# Mutating a minibinder against an AMMECR1 domain-containing protein

The target is a bacterial AMMECR1 domain-containing protein.

Target sequence: MAEKSEYLTEEEKKYLLQLARRSIVHFLKNHQMLEEEVENPRLKQKQGAFVTLKVNGELRGCIGYPLPYKPLYQTIIEMAVAAATEDYRFPPLRPEELNDLRIEISVLTLPRKVNKPEEVVVGRHGIIVSKGFNKGLLLPQVPLEYGWDLETYLNHGCLKAGLPADEWRRGVNLEVFEAQVFSEEEAD

Starting binder sequence: SREELIEELAEIWREMRGFNFFSGDDPEGDEQIMVALIARELRNEYGFSDEEARELAEEIVERIKQ

The predicted pose of the binder on its target:
């Protein structure tokens, strides 16, 4: 069950979006990572996050840390630049694209264990499937993009973990998480 | 040492093996992104050159697969 402290305030969301943009601009200009000090202890909590870049409404990059590896603010600085320059599907972002760029951030809640597969809500929950050394994660938007029902989602979770597709029927460790998604305001 | 660093980072990043690092659903793509992210960490936090960081990151990902 996600704690209330895992949800960002509107002020914190706005700061993170501005931080992501400053990080990209700084990197494109100076070829150096932005160094910024953060006082808000909530933003120093380790939390997984993804930064999504869109140019003229089209996907332009999306990279993230799926688990709480680094403080949230540091994850945003790093993943904004990674999405702009390390997503192999796209050439590195050019400065000319900045005016049409819109940034979206997805902050992942801490995973929690579930006892039964039926607790997974397609479209709301990301999943982590594990058994022994096999681990796999699927983001909450994945089943919506492919039109998967719950059983198909679980099958793919197992496949992502390197397990037989139906292994969840025999028993796997299953965790869920959610994403708090927020974006820069669209300009007219 | 070089080998100790490889073992340390491999242990840390093995926790995320099989996870998504980008919006796509492509295992080869996730591995390529993992190499890029580890290389970035090596440059930013350990001071390696671009060439050394890439080479080490590829070696670390290979260690993770073992």
């Amino acid at each position: 069950m996600a704690e209330k402290s895992e949800y960002l305030t509107e002020e914190e969301k706005k700061y993170l979006l501005q931080l992501a943009r400053r990080s990209i601009v700084h990197f494109l200009k100076n070829h150096q990572m932005l160094e910024e000090e953060v006082e808000n202890p909530r933003l120093k909590q380790k939390q997984g996050a993804f930064v999504t870049l869109k140019v003229n409404g089209e996907l332009r990059g999306c990279i993230g840390y799926p688990l709480p590896y680094k403080p949230l603010y540091q994850t945003i600085i790093e993943m904004a630049v990674a999405a702009a320059t390390e997503d192999y599907r796209f050439p590195p972002l050019r400065p000319e694209e900045l005016n049409d760029l819109r940034i979206e951030i997805s902050v992942l809640t801490l995973p929690r264990k579930v006892n039964k597969p039926e607790e997974v809500v397609v479209g709301r929950h990301g999943i982590i499937v594990s058994k022994g050394f096999n681990k796999g994660l699927l983001l909450p938007q994945v089943p919506l993009e492919y039109g998967w029902d719950l059983e198909t989602y679980l099958n793919h979770g197992c496949l992502k973990a390197g397990l037989p597709a139906d292994e969840w029927r025999r028993g796997v460790n299953l965790e869920v998480f959610e994403a708090q998604v927020f974006s820069e305001e669209e300009a007219d | 040492s070089r080998e100790e660093l490889i073992e340390e980072l491999a242990e840390i990043w093995r926790e995320m093996r099989g996870f998504n690092f980008f919006s796509g659903d492509d295992p080869e793509g996730d591995e390529q992104i993992m190499v890029a992210l580890i290389a970035r960490e090596l440059r930013n936090e350990y001071g390696f050159s671009d060439e050394e960081a890439r080479e080490l990151a590829e070696e670390i990902v290979e260690r993770i697969k073992q």

Nothing here is measured in a lab: the structures and the effects of the mutations are all computational predictions.

## 1. N44T

The N44T mutant's predicted binding to the target parallels that of the starting design. Asn44, in the binder's second helix, only grazes target Met33, and threonine does the same. With little gained or lost, the starting design remains the running best.

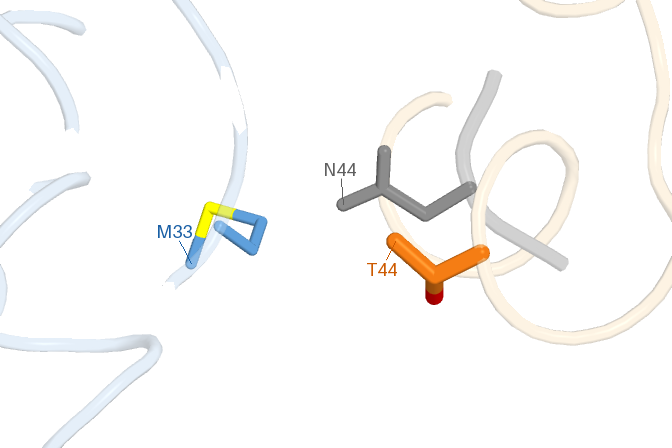
N44T beside target Met33, with the old side chain in gray, the new one in orange and the target in blue. These views use one predicted model apiece and draw its polar contacts as dashes; the text counts only contacts that most of the models share.

## 2. D26E, R40I and E41N

As far as binding the target goes, the combination of D26E, R40I and E41N is predicted to be neutral. Binder loop position 26 loses its hydrogen bond to target Tyr88, and second-helix position 41 loses its bond to target Tyr69. Position 40 trades polar contacts with target Thr85 and Glu86 for packing against Glu78. Either these polar contacts matter little or the new packing offsets their loss. The mutations are not kept.

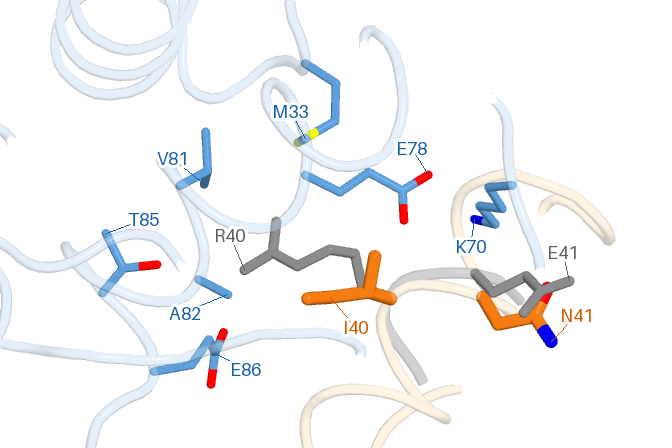
R40I and E41N with target Met33, Lys70, Glu78, Thr85 and Glu86.

## 3. I33V, L37F and E45D

Introducing I33V, L37F and E45D into the binder decreases its predicted affinity for the target. All lie in the second helix. The smaller Val33 still meets target Ile63 but no longer Tyr88, Phe37 keeps leucine's partners, and Asp45 lets go of target Lys70 and Gln74. The binder's first helix also loses packing against target Tyr69, suggesting a wider disturbance of the fit. The starting design stays.

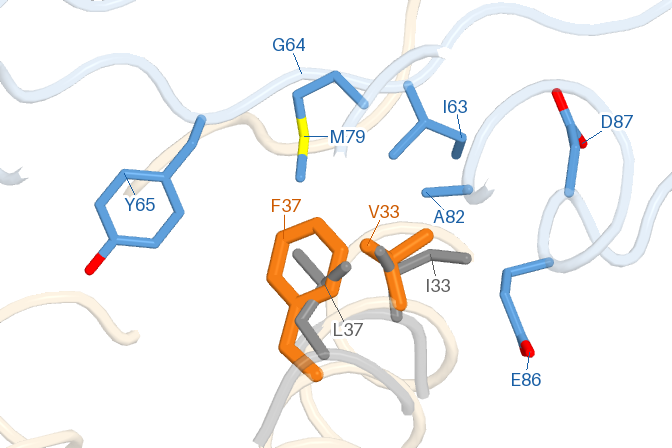
L37F and I33V with target Ile63, Tyr65, Met79 and Glu86.

## 4. I33D

The I33D mutant underperforms the running best in predicted binding and is dropped. Binder Ile33 rests against target Ile63 and Tyr88, whereas aspartate only brushes them and Glu86. Binder Met16 and Phe19 lose some packing too. A negative charge probably suits this spot poorly, since it sits between hydrophobic side chains and near an acidic one.

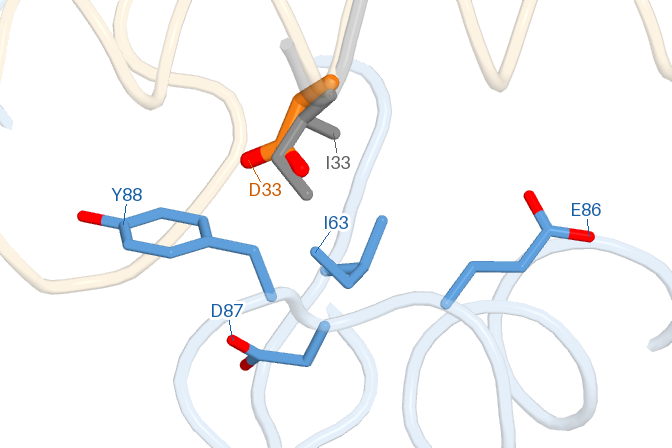
I33D with target Ile63, Glu86, Asp87 and Tyr88.

## 5. F19H, S23N and L37A

For binding the target, F19H, S23N and L37A together are predicted to be detrimental. In the binder's loop, Phe19 lies on a largely hydrophobic target patch that includes Pro66, Ile128 and Leu137, which histidine hardly engages. Binder Asn23 loses serine's backbone hydrogen bond to target Cys62, and Ala37 lacks leucine's reach to target Ile63 and Met79. Any of these losses could contribute, and none of the mutations is kept.

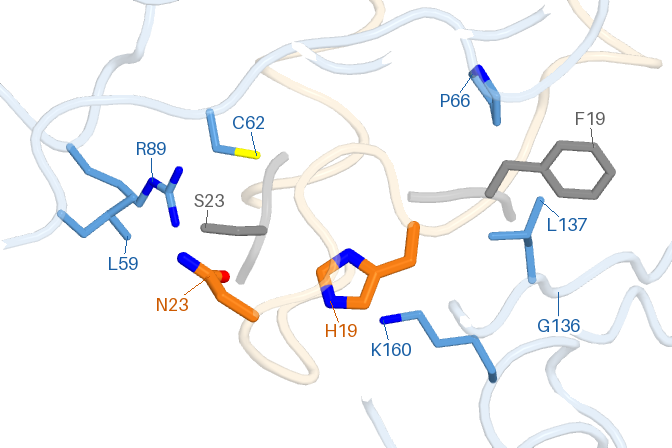
F19H and S23N with target Cys62, Pro66, Arg89 and Leu137.

## 6. D30R, L37N and R43N

Introducing D30R, L37N and R43N sharply decreases the binder's predicted affinity. In its second helix, Asp30 and Arg43 normally form salt bridges with target Lys160 and Glu86, respectively, while Leu37 covers target Ile63, Tyr65 and Met79. The mutant cannot be placed reliably on the target, so there are no new contacts to interpret. Charge reversal and lost hydrophobic packing are plausible causes. The running best is unchanged.

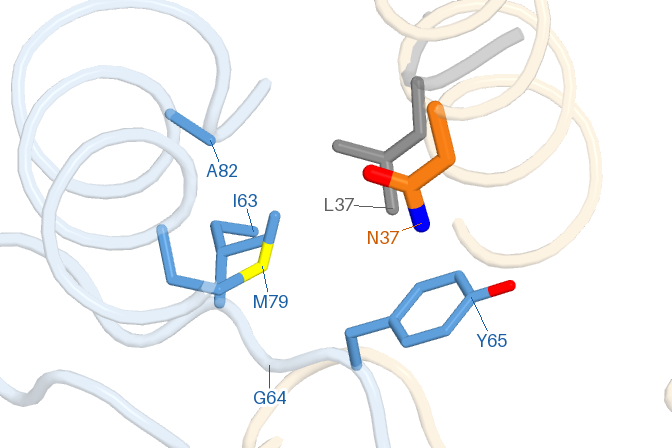
L37N with target Ile63, Tyr65 and Met79.

## 7. F21S, F22Y and Q32L

The mutant carrying F21S, F22Y and Q32L far outperforms the running best in predicted binding. The binder shifts on the target, and its loop finds new partners. Where Phe22 lies against target Tyr88 and Arg89, Tyr22 settles among target Thr52, Leu59, Cys62, Val142, Glu145 and Tyr146. It hydrogen-bonds to Glu145 and, through its backbone, to target Lys160.

Binder Ser21 exchanges phenylalanine's contacts with target Gly64 and Pro66 for hydrogen bonds with Arg89 and Leu139. Second-helix position 32 only skims target Tyr88, before and after. Tyrosine's ring and hydroxyl appear well matched to a hydrophobic pocket containing an acid, though the mutations arrive together and share the credit. This becomes the running best.

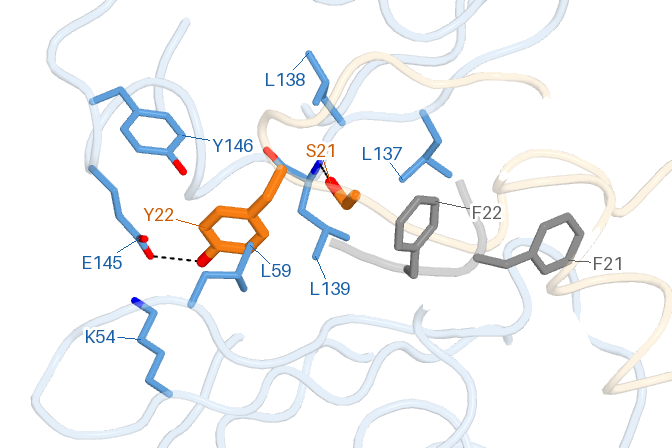
F22Y and F21S, with the old binder laid onto the new pose, near target Leu59, Leu139, Glu145 and Tyr146.

## 8. W13Y, R14K and E45D

As far as binding goes, the set of W13Y, R14K and E45D is predicted to be beneficial. In the binder's first helix, Tyr13 preserves tryptophan's packing against target Tyr65 and Tyr69 and adds a hydrogen bond to Tyr65. Position 14 has no lasting contact in either form. Binder Glu45 now sits near the like-charged target Glu78, whereas Asp45 forms a salt bridge with target Lys70.

Either new interaction may help, and all three mutations carry forward. The same E45D makes no such bridge in mutant 3, so its contacts depend on the surrounding design.

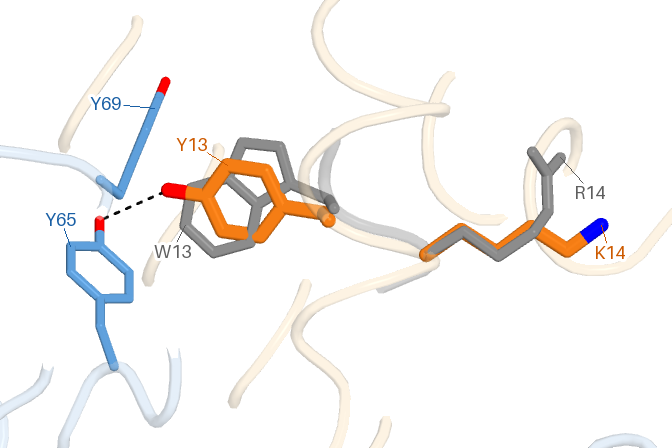
W13Y and R14K with target Tyr65 and Tyr69.

## 9. L9Y

Introducing L9Y into the binder leaves its predicted affinity essentially unchanged. This first-helix position makes only glancing contact with target Tyr69, even with the larger ring, and the mutation is not kept. The bridge from binder Asp45 to target Lys70 disappears at no evident net cost, which hints that it is dispensable.

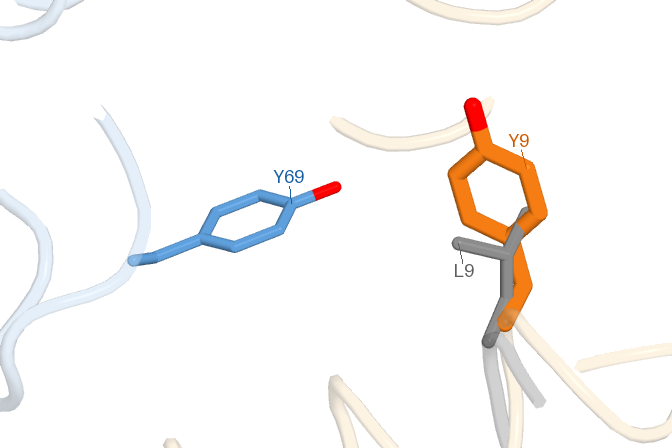
L9Y beside target Tyr69.

## 10. Y13F, R17F and I33A

The Y13F, R17F and I33A mutant falls far below the running best in predicted binding. The pose moves, and binder Phe13, lacking the hydroxyl, no longer holds target Tyr65 or Tyr69. Binder loop residue 17 leaves target Phe133 and Lys135 for Tyr65, while Ala33 scarcely reaches target Ile63. With both helices and the loop affected, no single cause stands out. The mutant is discarded.

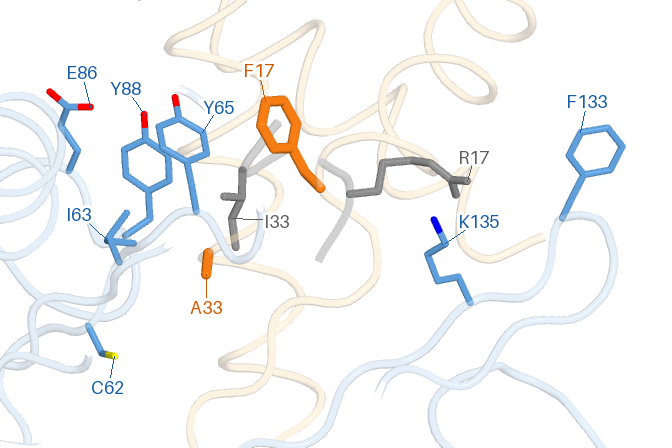
R17F and I33A with target Ile63, Tyr65, Tyr88, Phe133 and Lys135.

## 11. F19V, N20M and S23D

For target binding, the combination of F19V, N20M and S23D is predicted to be strongly detrimental. The binder's loop slips by a residue: Met20 takes over Phe19's backbone hydrogen bond with target Gly64, and Val19 moves toward target Pro66 and Leu137. Binder positions 20 and 23 lose their hydrogen bonds to target Lys160. A new salt bridge from binder Asp23 to target Arg89 apparently cannot compensate, and the running best stands.

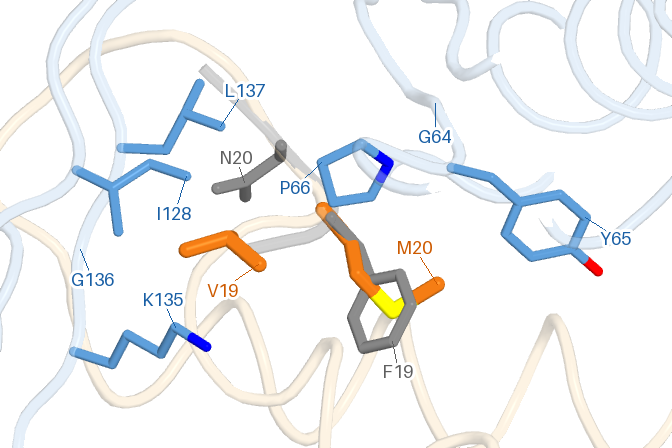
F19V and N20M with target Gly64, Tyr65, Pro66 and Leu137.

## 12. R17L, F19L and N20D

Introducing R17L, F19L and N20D into the binder's loop greatly decreases its predicted affinity. Leu17 gives up arginine's hydrogen bond to the backbone of target Phe133. Binder Leu19 moves to the patch around target Ile128, while Asp20 pairs with target Gly64 instead of Arg89 and Lys160. Different side chains produce the same slip, suggesting that the loop's alignment is easily upset. These mutations are dropped.

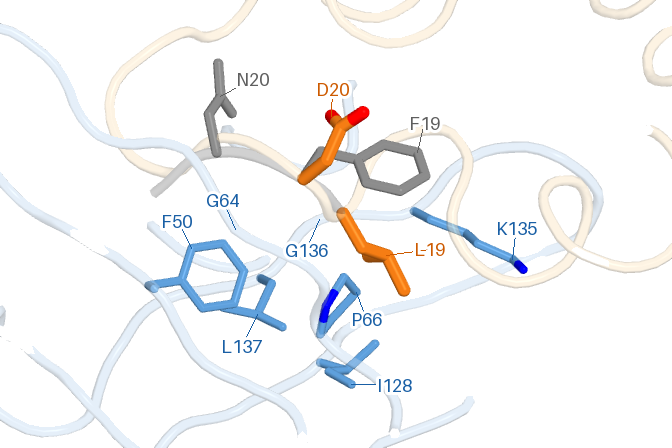
F19L and N20D with target Gly64, Pro66, Ile128 and Leu137.

## 13. R40M

The R40M mutant outperforms the running best in predicted binding and takes its place. In the binder's second helix, Arg40 touches target Met33 and forms a salt bridge with Glu86. Methionine instead lies against target Glu78 and Ala82.

Here the gain belongs to one mutation. Exposed salt bridges often contribute little because water competes for both charges, so a flexible nonpolar chain may serve better. Isoleucine also reaches target Glu78 in mutant 2, where the accompanying mutations could have masked a benefit.

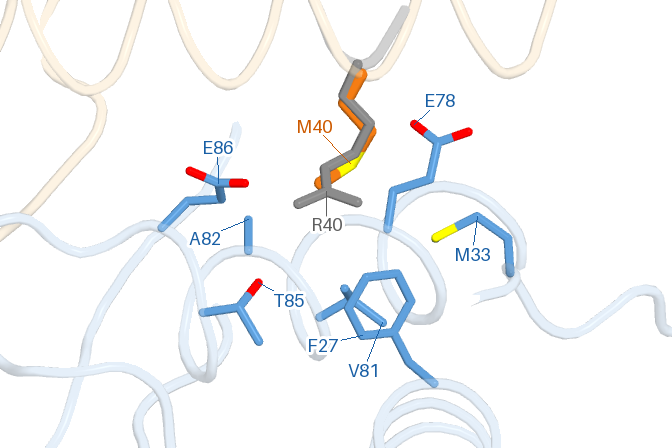
R40M with target Met33, Glu78, Ala82 and Glu86.

## 14. R43K

As far as binding the target goes, R43K is predicted to be neutral. Arg43, in the binder's second helix, is only marginally in contact with target Glu86, and lysine keeps the charge without finding a consistent partner. There seems little to lose here, and the running best retains arginine.

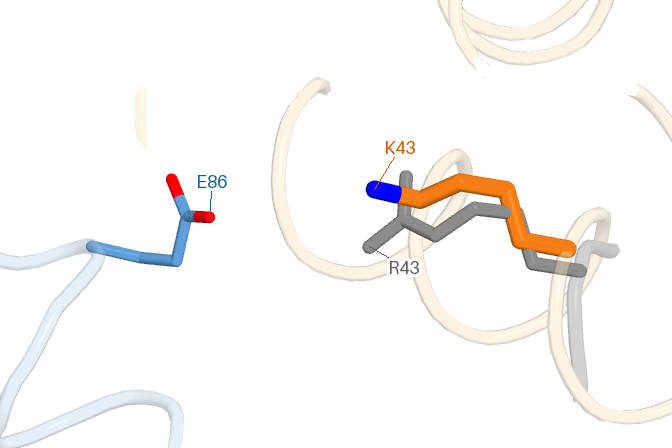
R43K beside target Glu86.

## 15. N20F, M40R and E41H

Introducing N20F, M40R and E41H steeply lowers the binder's predicted affinity. Phe20 abandons asparagine's contacts with target Arg89 and Lys160 for Gly64 and Tyr65, repeating the loop slip. Binder Arg40 returns to target Glu86, reversing a favorable mutation, and His41 touches target Tyr69 without glutamate's hydrogen bond. Each may add to the decline, and none is carried forward.

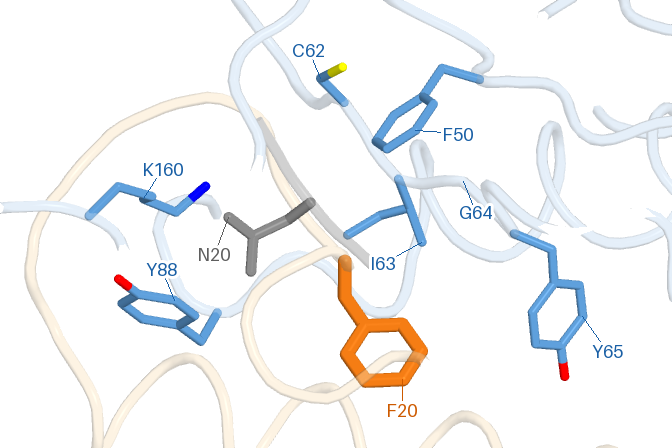
N20F with target Gly64, Tyr65, Tyr88 and Lys160.

## 16. I12V, Y22L and G29I

The mutant with I12V, Y22L and G29I underperforms the running best by a wide margin in predicted binding. In a shifted pose, binder Leu22 meets only target Cys62 and Leu139, losing tyrosine's hydrogen bonds and most of its pocket. In the binder's helices, Val12 still reaches target Tyr69, and Ile29 adds contact with target Arg89. The vacated pocket is a likely cause, though replacing a glycine with a bulky residue could also matter. The mutant is set aside.

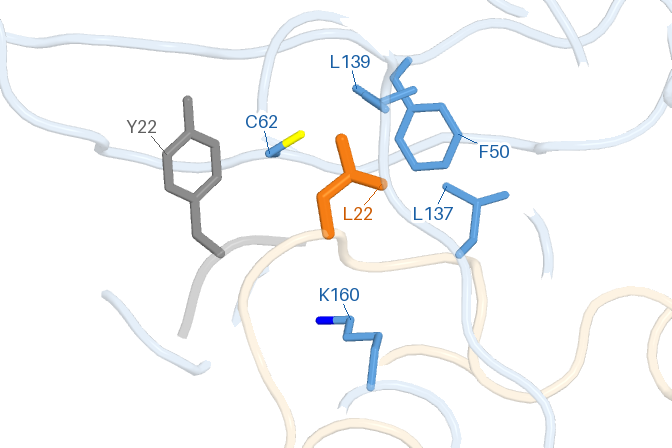
Y22L, with the old binder laid onto the new pose, near target Cys62, Leu139 and Lys160.

## 17. E15V, Y22F and R54A

For binding the target, E15V, Y22F and R54A together are predicted to be detrimental. Binder position 15 stays at the interface's fringe, and third-helix position 54 makes no stable contact. Phe22 retains target Leu59, Cys62 and Val142 but loses the hydrogen bonds to Glu145 and Lys160. Binder Phe19 also loses its bond to target Gly64. This points to a role for the tyrosine hydroxyl without isolating it. The running best holds.

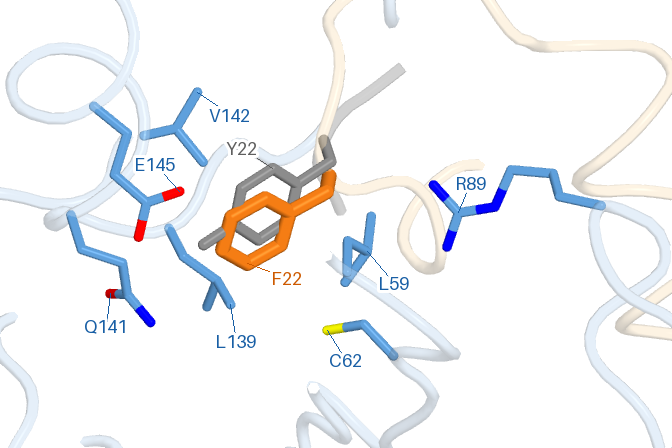
Y22F with target Leu59, Cys62, Val142 and Glu145.

## The final design and what this target wants

The overall best is mutant 13, which carries W13Y, R14K, F21S, F22Y, Q32L, R40M and E45D. Its interface is modelled with confidence, and its predicted binding is far better than the starting design's.

Final binder sequence: SREELIEELAEIYKEMRGFNSYSGDDPEGDELIMVALIAMELRNDYGFSDEEARELAEEIVERIKQ

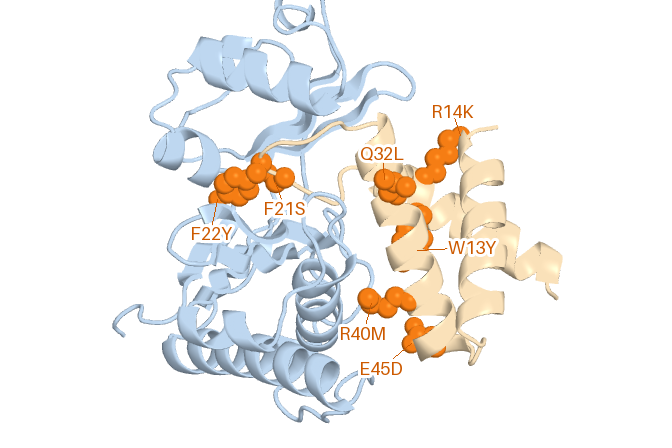
The final complex, with the target in pale blue, the binder in pale orange and side chains that differ from the start as orange spheres.

The predictions favor a binder loop that places Tyr22 in the pocket around target Leu59, Cys62 and Val142, hydrogen-bonded to Glu145. Small polar residues flank it: binder Asn20, Ser21 and Ser23 together engage target Arg89, Leu139 and Lys160. Binder Phe19 pairs its backbone with target Gly64, and binder Arg17 reaches target Phe133.

Along the binder's helices, they favor Ile12, Tyr13 and Met16 against the surface around target Tyr65 and Tyr69. They also favor substantial nonpolar side chains at binder positions 33 and 37, over target Ile63, and methionine at 40, against target Glu78 and Ala82. Binder positions 9, 43 and 44 appear indifferent to the single mutations tried.

The predictions disfavor aspartate at binder position 33. On the less direct evidence of combined mutations, they also disfavor shrinking Ile33 or Leu37, stripping Tyr22 of its ring or hydroxyl, and replacing Phe19 or Asn20 in ways that pull the loop out of alignment.